Mutating a nanobody against cysteine dioxygenase

The target is cysteine dioxygenase from Actinomycetes: MTPTTVTPAVAASAFTDLVAGVRAAVRARTDWAETARLVADQLRRHLPDPGILTADQRLGDPDRPAGHLLHVEPDGTFSILGLVWRPGQTTRIHDHITWCVVGVLQGIEHEDLYDDQLNPIGENHSQPGEVTGFAPPGDIHRIRNTGTETAISLHIYGTDITRVGSSARRYYD

The starting binder is a nanobody, numbered sequentially along its chain: QVQLQESGGGLVQPGGSLRLSCAASGSGFFMMNLGWYRQPPGKQREWVATILGNGDTDYADSVKGRFAISRDNAKNTVYLQMNDLKPEDTAVYYCNADDVFGKSWGQGTQVTVSS

A model of the two together, with the target as the first chain:
């Protein structure tokens, strides 16, 4: 039997509060940069335990980062995914079709930042509890796990990811 | 890289039908853009059909109205239904996946349309 919802009661309660908070932030109907900021605040307030993923899900995939759909808002205004990164796993360099918010639940997530000519302009190493929000333009990055332990992060996108298929707009590498 | 495994190829008479399947390993299938390409004998690989994560489809002109691409996200599988097959459809057919984590190809399955 495969459960359709996340996790034990405690993790489910925090996630329910997260979804409600994100919904409220999206319903403020401001621009994408401000929406990302508001959503990031909600994710910091209601950051769930990694137990929102099952034990099997937290293992990740050997060949690529594992993506797990956790929520799609009924009106399609946002989606929440859990991503599991084994050591060395990475995205391509990309930008986005909408606002995005990322919060680290476990491990360390390395982010490389780029300008529109693909010059490196910075990097972040996000610890558990740390949250980053961003929106186009100026959102070119790569996410990777440069550590030795599995990393887990939540990704909130301003769209129905199951209808659009990907939050990425353009790949640069 | 996502692991992709095609099946369903074979020998068929002109006017016949085949359904190709491609199973993908791992999680996150719903995010993948999936497609079919083919390589006719002595020719370069050519695009046949695409189905996006959102379900939108597009087809090469040479197959429109005869081929239908579909996906079953519960089974991590993409399909190509090929109807009214013609000798010029003879090719090795390849499954393709493309997403933010990379691009992957299957090993191919032979389709032969012969009288």
């Amino acid at each position: 039997m495969t459960p359709t919802t996340v996790t034990p009661a405690v993790a489910a309660s925090a996630f329910t509060d997260l979804v409600a908070g994100v919904r409220a932030a999206v319903r403020a109907r401001t621009d994408w940069a401000e929406t990302a900021r508001l959503v990031a605040d909600q994710l910091r307030r209601h950051l769930p335990d990694p137990g929102i993923l099952t034990a099997d899900q937290r293992l990740g995939d050997p060949d690529r980062p594992a993506g797990h759909l956790l929520h799609v808002e009924p009106d399609g205004t946002f989606s929440i995914l859990g991503l599991v990164w084994r050591p060395g796993q990475t995205t391509r360099i990309h930008d986005h079709i909408t606002w995005c918010v990322v919060g680290v639940l476990q491990g360390i997530e390395h982010e490389d930042l780029y300008d529109d000519q693909l010059n490196p302009i910075g990097e972040n190493h996000s610890q558990p509890g740390e949250v980053t929000g961003f929106a186009p333009p100026g959102d070119i990055h790569r996410i990777r796990n440069t550590g030795t332990e599995t990393a887990i992060s939540l990704h909130i996108y301003g769209t129905d990811i199951t209808r659009v298929g990907s939050s990425a707009r353009r790949y640069y590498d | 890289q996502v692991q992709l495994q095609e099946s369903g190829g074979g020998l068929v008479q002109p006017g016949g039908s085949l359904r190709l399947s491609c199973a993908a390993s791992g999680s996150g299938f719903f995010m993948m853009n999936l497609g079919w390409y083919r390589q006719p004998p002595g020719k370069q690989r050519e695009w046949v059909a695409t189905i996006l994560g959102n379900g939108d489809t597009d087809y090469a002109d040479s197959v429109k109205g005869r081929f239908a691409i579909s996906r079953d996200n519960a089974k991590n599988t993409v399909y190509l239904q090929m109807n009214d097959l013609k000798p010029e459809d003879t090719a090795v057919y390849y499954c393709n996946a493309d997403d933010v984590f990379g691009k992957s190809w299957g090993q191919g399955t032979q389709v032969t349309v012969s009288s």

All structures and binding effects described here come from computed predictions, and none has been measured.

What does D56S do to the starting design? The binder's Asp56 lies in CDR2 and has no lasting contact with the target.

Prediction: The mutant ranks better and becomes the best design so far. Ser56 makes no lasting contact either, so the contacts do not explain the gain, though removing a negative charge may help indirectly.

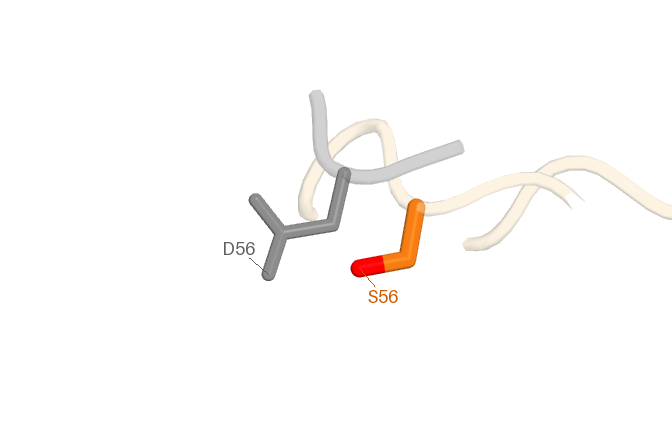
D56S, with no target residue near enough to draw; close-ups show the old side chain in gray, the new one in orange and target residues in blue. Each close-up shows one of several predicted models, with close polar atoms joined by dashes; the text counts only contacts that most of the models share.

With Ser56 in place, what follows from L52R? The binder's Leu52, also in CDR2, does not engage the target.

Prediction: The mutation is tolerated, with little change in rank, and is not kept. Arg52 finds no partner, which probably explains the indifference to its charge. Elsewhere, the binder's Phe30 gains contact with the target's Thr162.

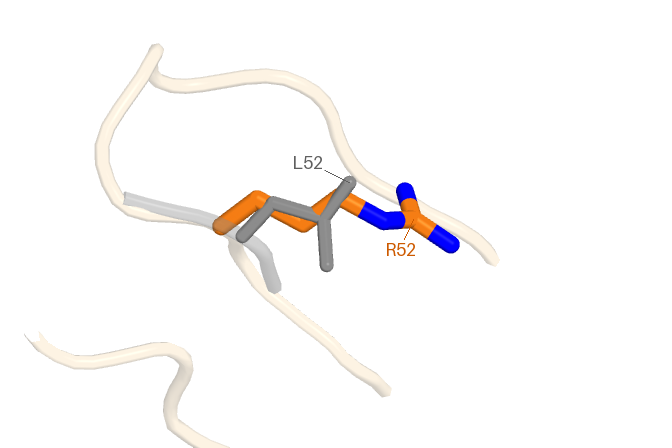
L52R, with no target residue within drawing range.

How do S27Y, M31T and D99E fare together? In CDR1, Ser27 hydrogen-bonds with the target's Asp61, Arg64 and Gly67, while Met31 rests against the target's Leu81. In CDR3, Asp99 forms a salt bridge with Arg64 and a backbone hydrogen bond to the target's Arg92.

Prediction: The mutant ranks far worse and is dropped, with no reliable binding position found. Tyrosine may be too bulky for the serine's place, threonine too short to reach Leu81, or glutamate too long for the salt bridge; these possibilities cannot be separated.

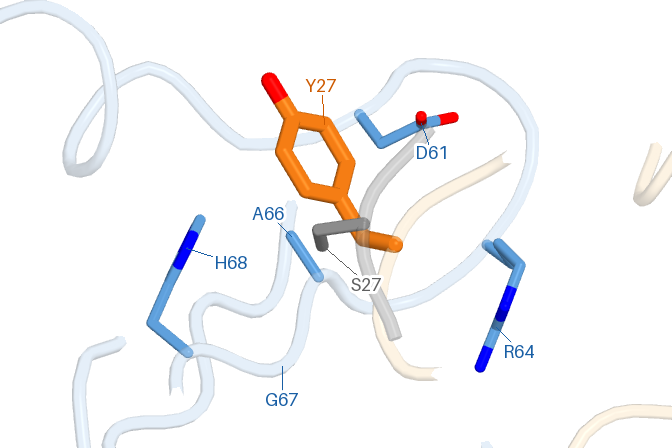
S27Y beside the target's Asp61, Arg64, Ala66, Gly67 and His68.

What happens with F30Y and G53Y? Phe30 in CDR1 lies against Ile161 in a target helix, and Gly53 in CDR2 grazes the target's Thr162 and Gly165.

Prediction: The modelled interface deteriorates sharply, leaving the binder's placement uncertain, and neither mutation is kept. A hydroxyl may be unwelcome beside the greasy Ile161, or a ring may not fit where glycine passes close to the target.

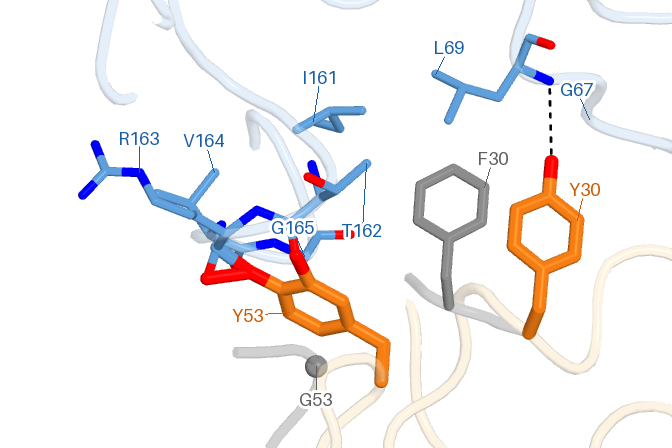
G53Y and F30Y with the target's Gly67, Leu69 and Ile161 through Gly165.

Does T57I change the ranking? The binder's Thr57 is a CDR2 residue without a steady partner on the target.

Prediction: The rank is about the same, and threonine stays. Ile57 also remains out of contact, so its added hydrophobic surface presumably has nothing to cover. The binder's Phe30 again picks up the target's Thr162.

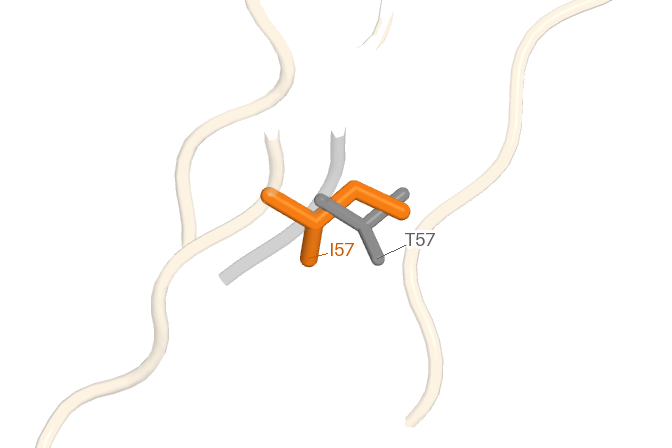
T57I, with no target residue close enough to appear.

What is the effect of M31F, M32R and G102S? In CDR1, Met31 contacts the target's Leu81 and Met32 brushes its Arg64. Gly102 in CDR3 only skims the target's Arg92.

Prediction: The combination is predicted to be severely damaging, yields no dependable complex and is discarded. Arg32 would bring positive charge near Arg64, while the other mutations stiffen a side chain and remove a flexible glycine. Any of these could contribute.

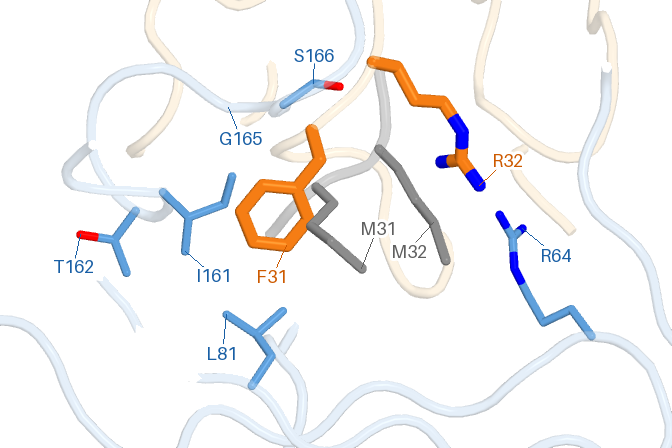
M31F and M32R among the target's Arg64, Leu81, Ile161, Thr162, Gly165 and Ser166.

Where does a mutant with M32E, G53D and F101I rank? The binder's Met32 lightly touches the target's Arg64, and Gly53 lightly touches its Thr162 and Gly165. Phe101 in CDR3 nestles against the target's Arg64, Pro65, Trp85 and Thr91.

Prediction: It ranks far lower, without a trustworthy docked position, and is set aside. Losing a broad ring that spans two target loops and a strand is a plausible cause, although the new acidic side chains may share the blame.

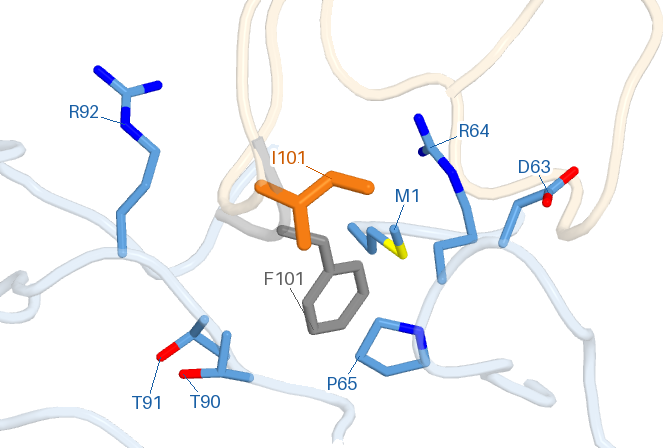
F101I near the target's Asp63, Arg64, Pro65, Thr90, Thr91 and Arg92.

What about F101I paired with G102R? These CDR3 mutations replace the ring lying against the target's Arg64, Pro65, Trp85 and Thr91, and the glycine at the fringe of its Arg92.

Prediction: Predicted binding is much weaker, the binder cannot be placed with confidence, and the pair is rejected. Sharing F101I with the previous mutant adds suspicion that the ring matters, but Arg102 might also repel Arg92.

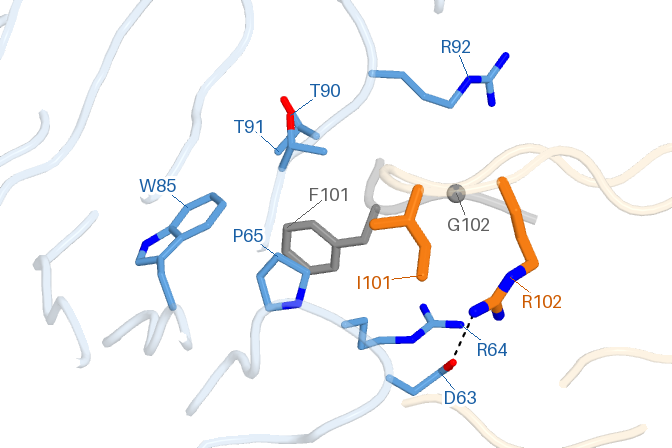
F101I and G102R with the target's Arg64, Pro65, Trp85, Thr91 and Arg92.

How does the binder respond to M31Y and D99V? Its Met31 leans on the target's Leu81, while Asp99 pairs with the target's Arg64 and makes a backbone hydrogen bond to Arg92.

Prediction: The mutant ranks far worse and is not carried forward; no convincing binding arrangement emerges. Valine cannot form the salt bridge, and tyrosine may fit less easily than flexible methionine, but neither effect is isolated.

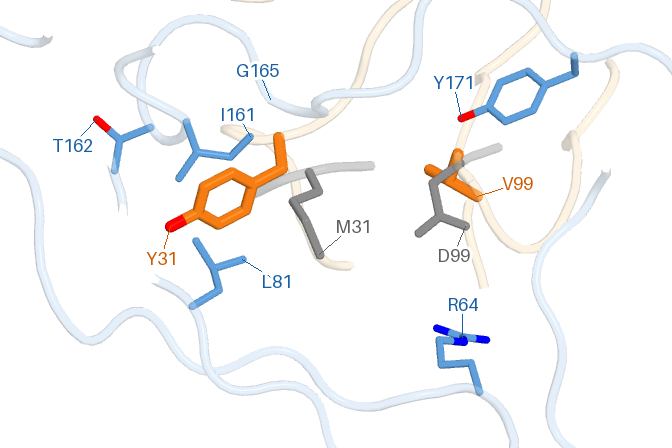
M31Y and D99V with the target's Arg64, Leu81, Ile161, Thr162 and Tyr171.

What comes of G26S, D98G and F101H? Gly26 in CDR1 grazes the target's Asp61. In CDR3, Asp98 forms a salt bridge with the target's Arg92, and Phe101 sits against its Arg64, Pro65, Trp85 and Thr91.

Prediction: The modelled interface deteriorates greatly, with no credible placement, so all three are dropped. Losing a charge pair while making the ring smaller and more polar could undermine CDR3, though a contribution from Ser26 cannot be excluded.

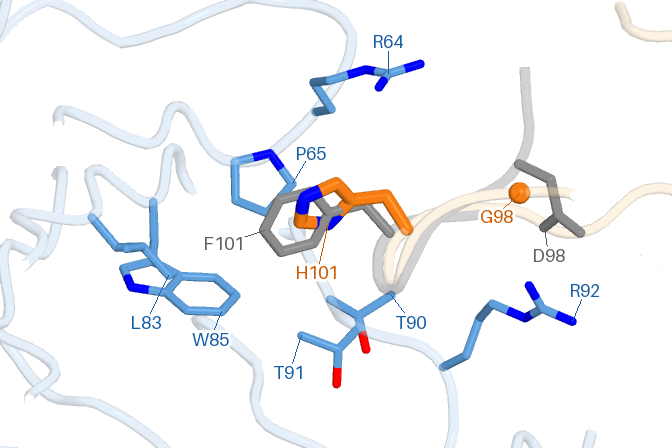
F101H and D98G near the target's Arg64, Pro65, Trp85, Thr91 and Arg92.

What does V100F do by itself? Val100 in CDR3 fits against the target's Thr91, His94 and Tyr171, and its backbone hydrogen-bonds to Arg92 and Tyr171.

Prediction: The mutant ranks worse, so valine stays. Phe100 keeps those backbone bonds and the His94 contact, but trades packing with Thr91 and Tyr171 for the target's Ser166, Ser167 and Ala168. The binder's Asn54 gains packing and a backbone bond with the target's Arg163, while its Ser27 loses a hydrogen bond to Asp61. The ring seems too large for the valine's niche, and reaching new residues does not compensate.

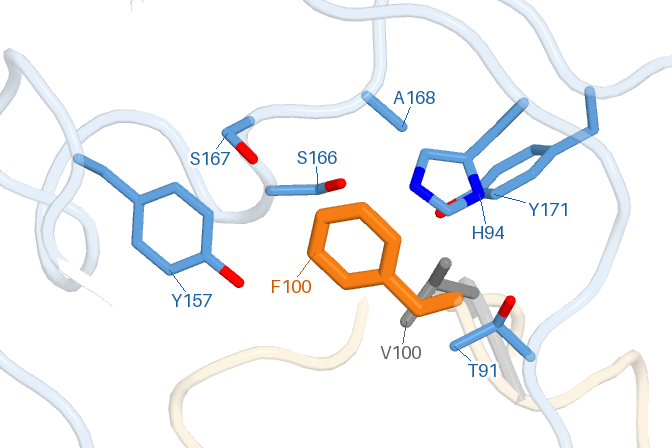
V100F among the target's Thr91, His94, Ser166, Ser167, Ala168 and Tyr171.

How does L52K compare with the best design so far? It replaces the CDR2 leucine that has no regular contact with the target.

Prediction: The rank is essentially unchanged, and the mutation is not adopted. The binder's Phe30 gains contact with the target's Leu81, but Lys52 has no partner. As with arginine, the position appears to lie outside the interface.

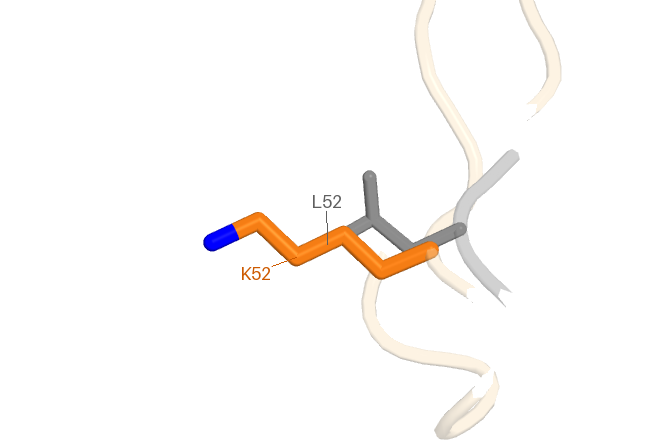
L52K, with no target residue near enough to show.

What results from G28L, N54F and K103E? Gly28 in CDR1 skims the target's Arg64 and Gly67, Asn54 in CDR2 rests on its Val164, and Lys103 in CDR3 brushes its Arg92.

Prediction: The modelled interface improves, making this the best design so far, with all three mutations carried forward. Leu28 settles against the target's Gly67 and Leu81, Phe54 keeps the Val164 contact, and Glu103 has no steady partner. The binder's Ser27 loses its hydrogen bonds to Asp61 but now lies against Gly67, while Phe30 gains Thr162 and Met31 gains Ile161. Fuller hydrophobic packing by CDR1 may help, as may removing a positive charge near Arg92, but no single mutation can be credited.

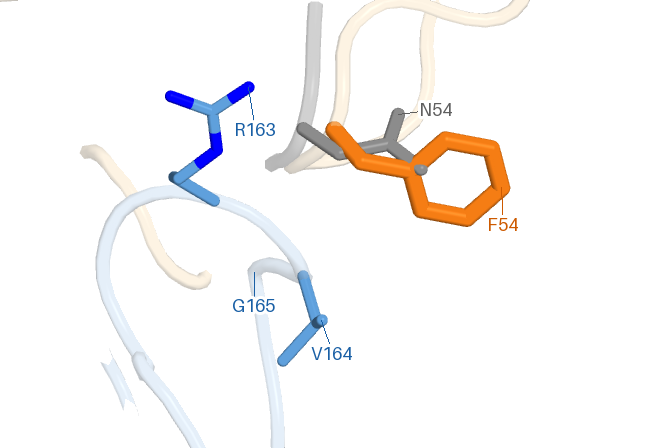
N54F beside the target's Arg163, Val164 and Gly165.

What changes with F54V? The binder's newly introduced Phe54 lies against Val164 in the target helix.

Prediction: The mutation is tolerated, ranking about the same, and Phe54 is retained. Val54 touches Val164 too, which suggests that this contact does not need a large ring.

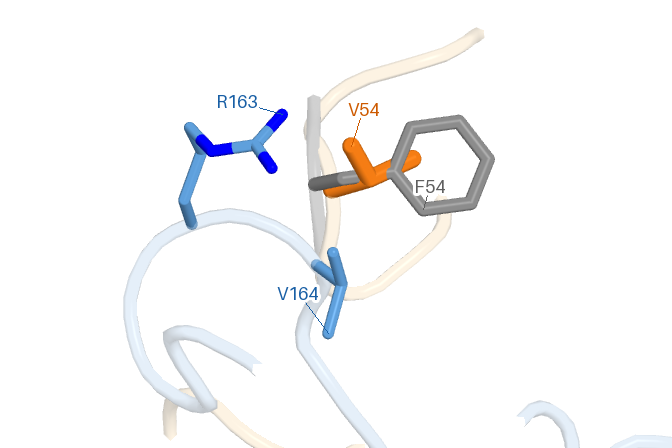
F54V next to the target's Arg163 and Val164.

How does F30Y fare alone? In the best design so far, the binder's Phe30 contacts the target's Ile161 and Thr162.

Prediction: Predicted binding is weaker, and phenylalanine stays. Tyr30 keeps Thr162 but exchanges Ile161 for the target's Leu69. The binder's Val100 gains Ala168, while Ser27 loses its packing with Gly67 and Met31 loses Ser166. The hydroxyl probably suits this largely hydrophobic patch poorly and shifts CDR1, consistent with the earlier loss when G53Y accompanied it.

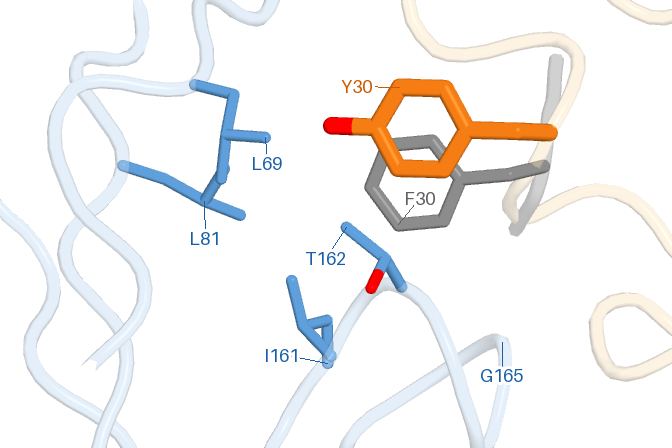
F30Y with the target's Leu69, Leu81, Ile161, Thr162 and Gly165.

What do M32W and D98F do together? The binder's Met32 has a glancing contact with the target's Arg64, and Asp98 makes the salt bridge to its Arg92.

Prediction: The mutant ranks far lower and is discarded. Trp32 lies against Arg64, Phe98 meets the target's Tyr171, and the binder's Met31 gains Leu81, but the salt bridge is gone. So are the hydrogen bonds from the binder's Gln1 and Ser27 to the target's Asp63 and Gly67, and Val2's contact with Arg64. The rings may displace the binder while failing to replace the charge pair.

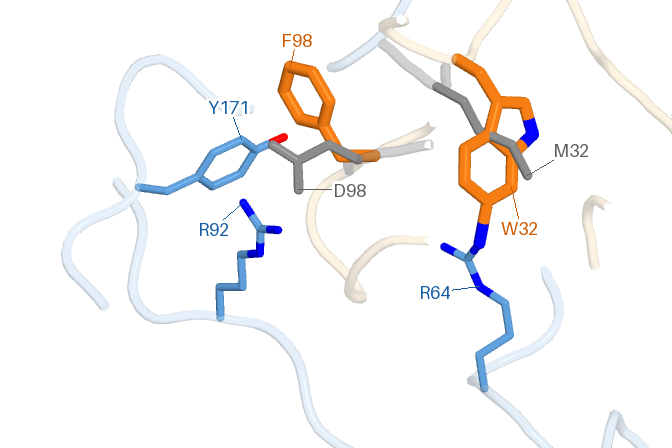
D98F and M32W with the target's Arg64, Arg92 and Tyr171.

What is the outcome of N33D with F54N? Asn33 in CDR1 has no lasting target contact, and Phe54, which reverts to its original residue, rests on the target's Val164.

Prediction: The pair is predicted to be advantageous, and both mutations are kept. Asp33 has no steady partner and Asn54 still touches Val164, so the contacts leave the gain unexplained. Added negative charge might complement the target's arginines from a distance, but that is conjecture.

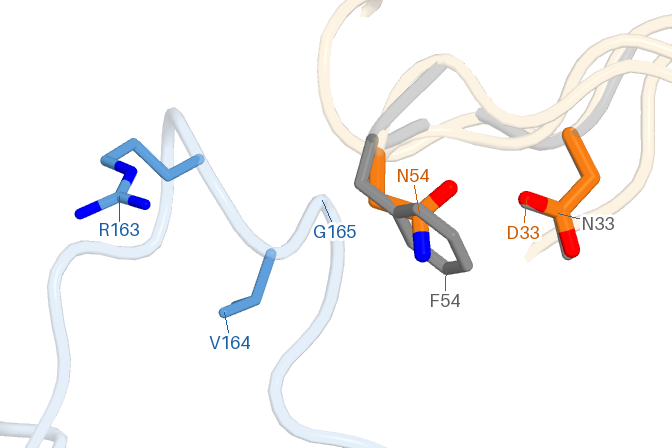
F54N and N33D, with the target's Arg163, Val164 and Gly165.

This mutant is the best design overall. It differs from the start by G28L, N33D, D56S and K103E, and ranks far better, with a confidently predicted interface.

Its sequence is: QVQLQESGGGLVQPGGSLRLSCAASGSLFFMMDLGWYRQPPGKQREWVATILGNGSTDYADSVKGRFAISRDNAKNTVYLQMNDLKPEDTAVYYCNADDVFGESWGQGTQVTVSS

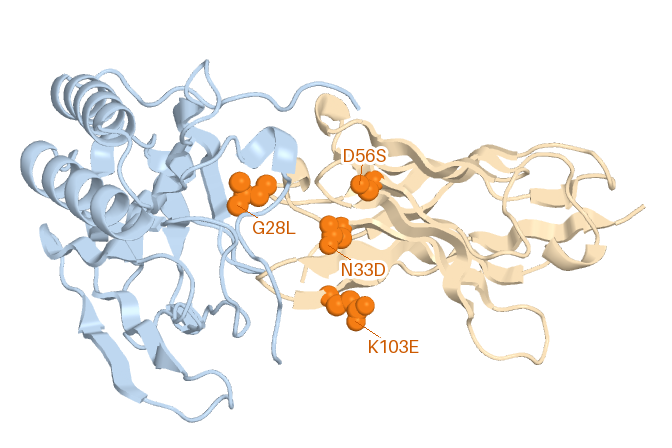
The final complex, with the target pale blue, the binder pale orange and side chains that differ from the start shown as orange spheres.

What, then, does this target want from a binder? The predictions favor a CDR3 with acidic Asp98 and Asp99 paired to the target's Arg92 and Arg64, compact Val100 against Thr91, His94 and Tyr171, and aromatic Phe101 against Arg64, Pro65, Trp85 and Thr91. In CDR1 they favor small, polar Ser27 bonding to the target's Gly67 backbone, followed by hydrophobic Leu28, Phe30 and Met31, which together cover Gly67, Leu69, Leu81, Ile161 and Thr162. The binder's framework adds contacts from Gln1, Val2 and Gln3 to the target's Asp63 and Arg64, and from Arg71 and Asp72 to its Met1 and Thr2.

Binder position 54 meets the target's Val164 with varied side chains, and positions 52 and 57 accept the substitutions tried. Serine is favored over aspartate at 56, despite making no contact. The clearest things to avoid are tyrosine at 30 and phenylalanine at 100, each predicted to be damaging alone. Every mutant altering Ser27, Met31, Met32, Gly53, Asp98, Asp99, Phe101 or Gly102 ranks far worse, so the predictions favor preserving them, though each is changed only alongside other mutations.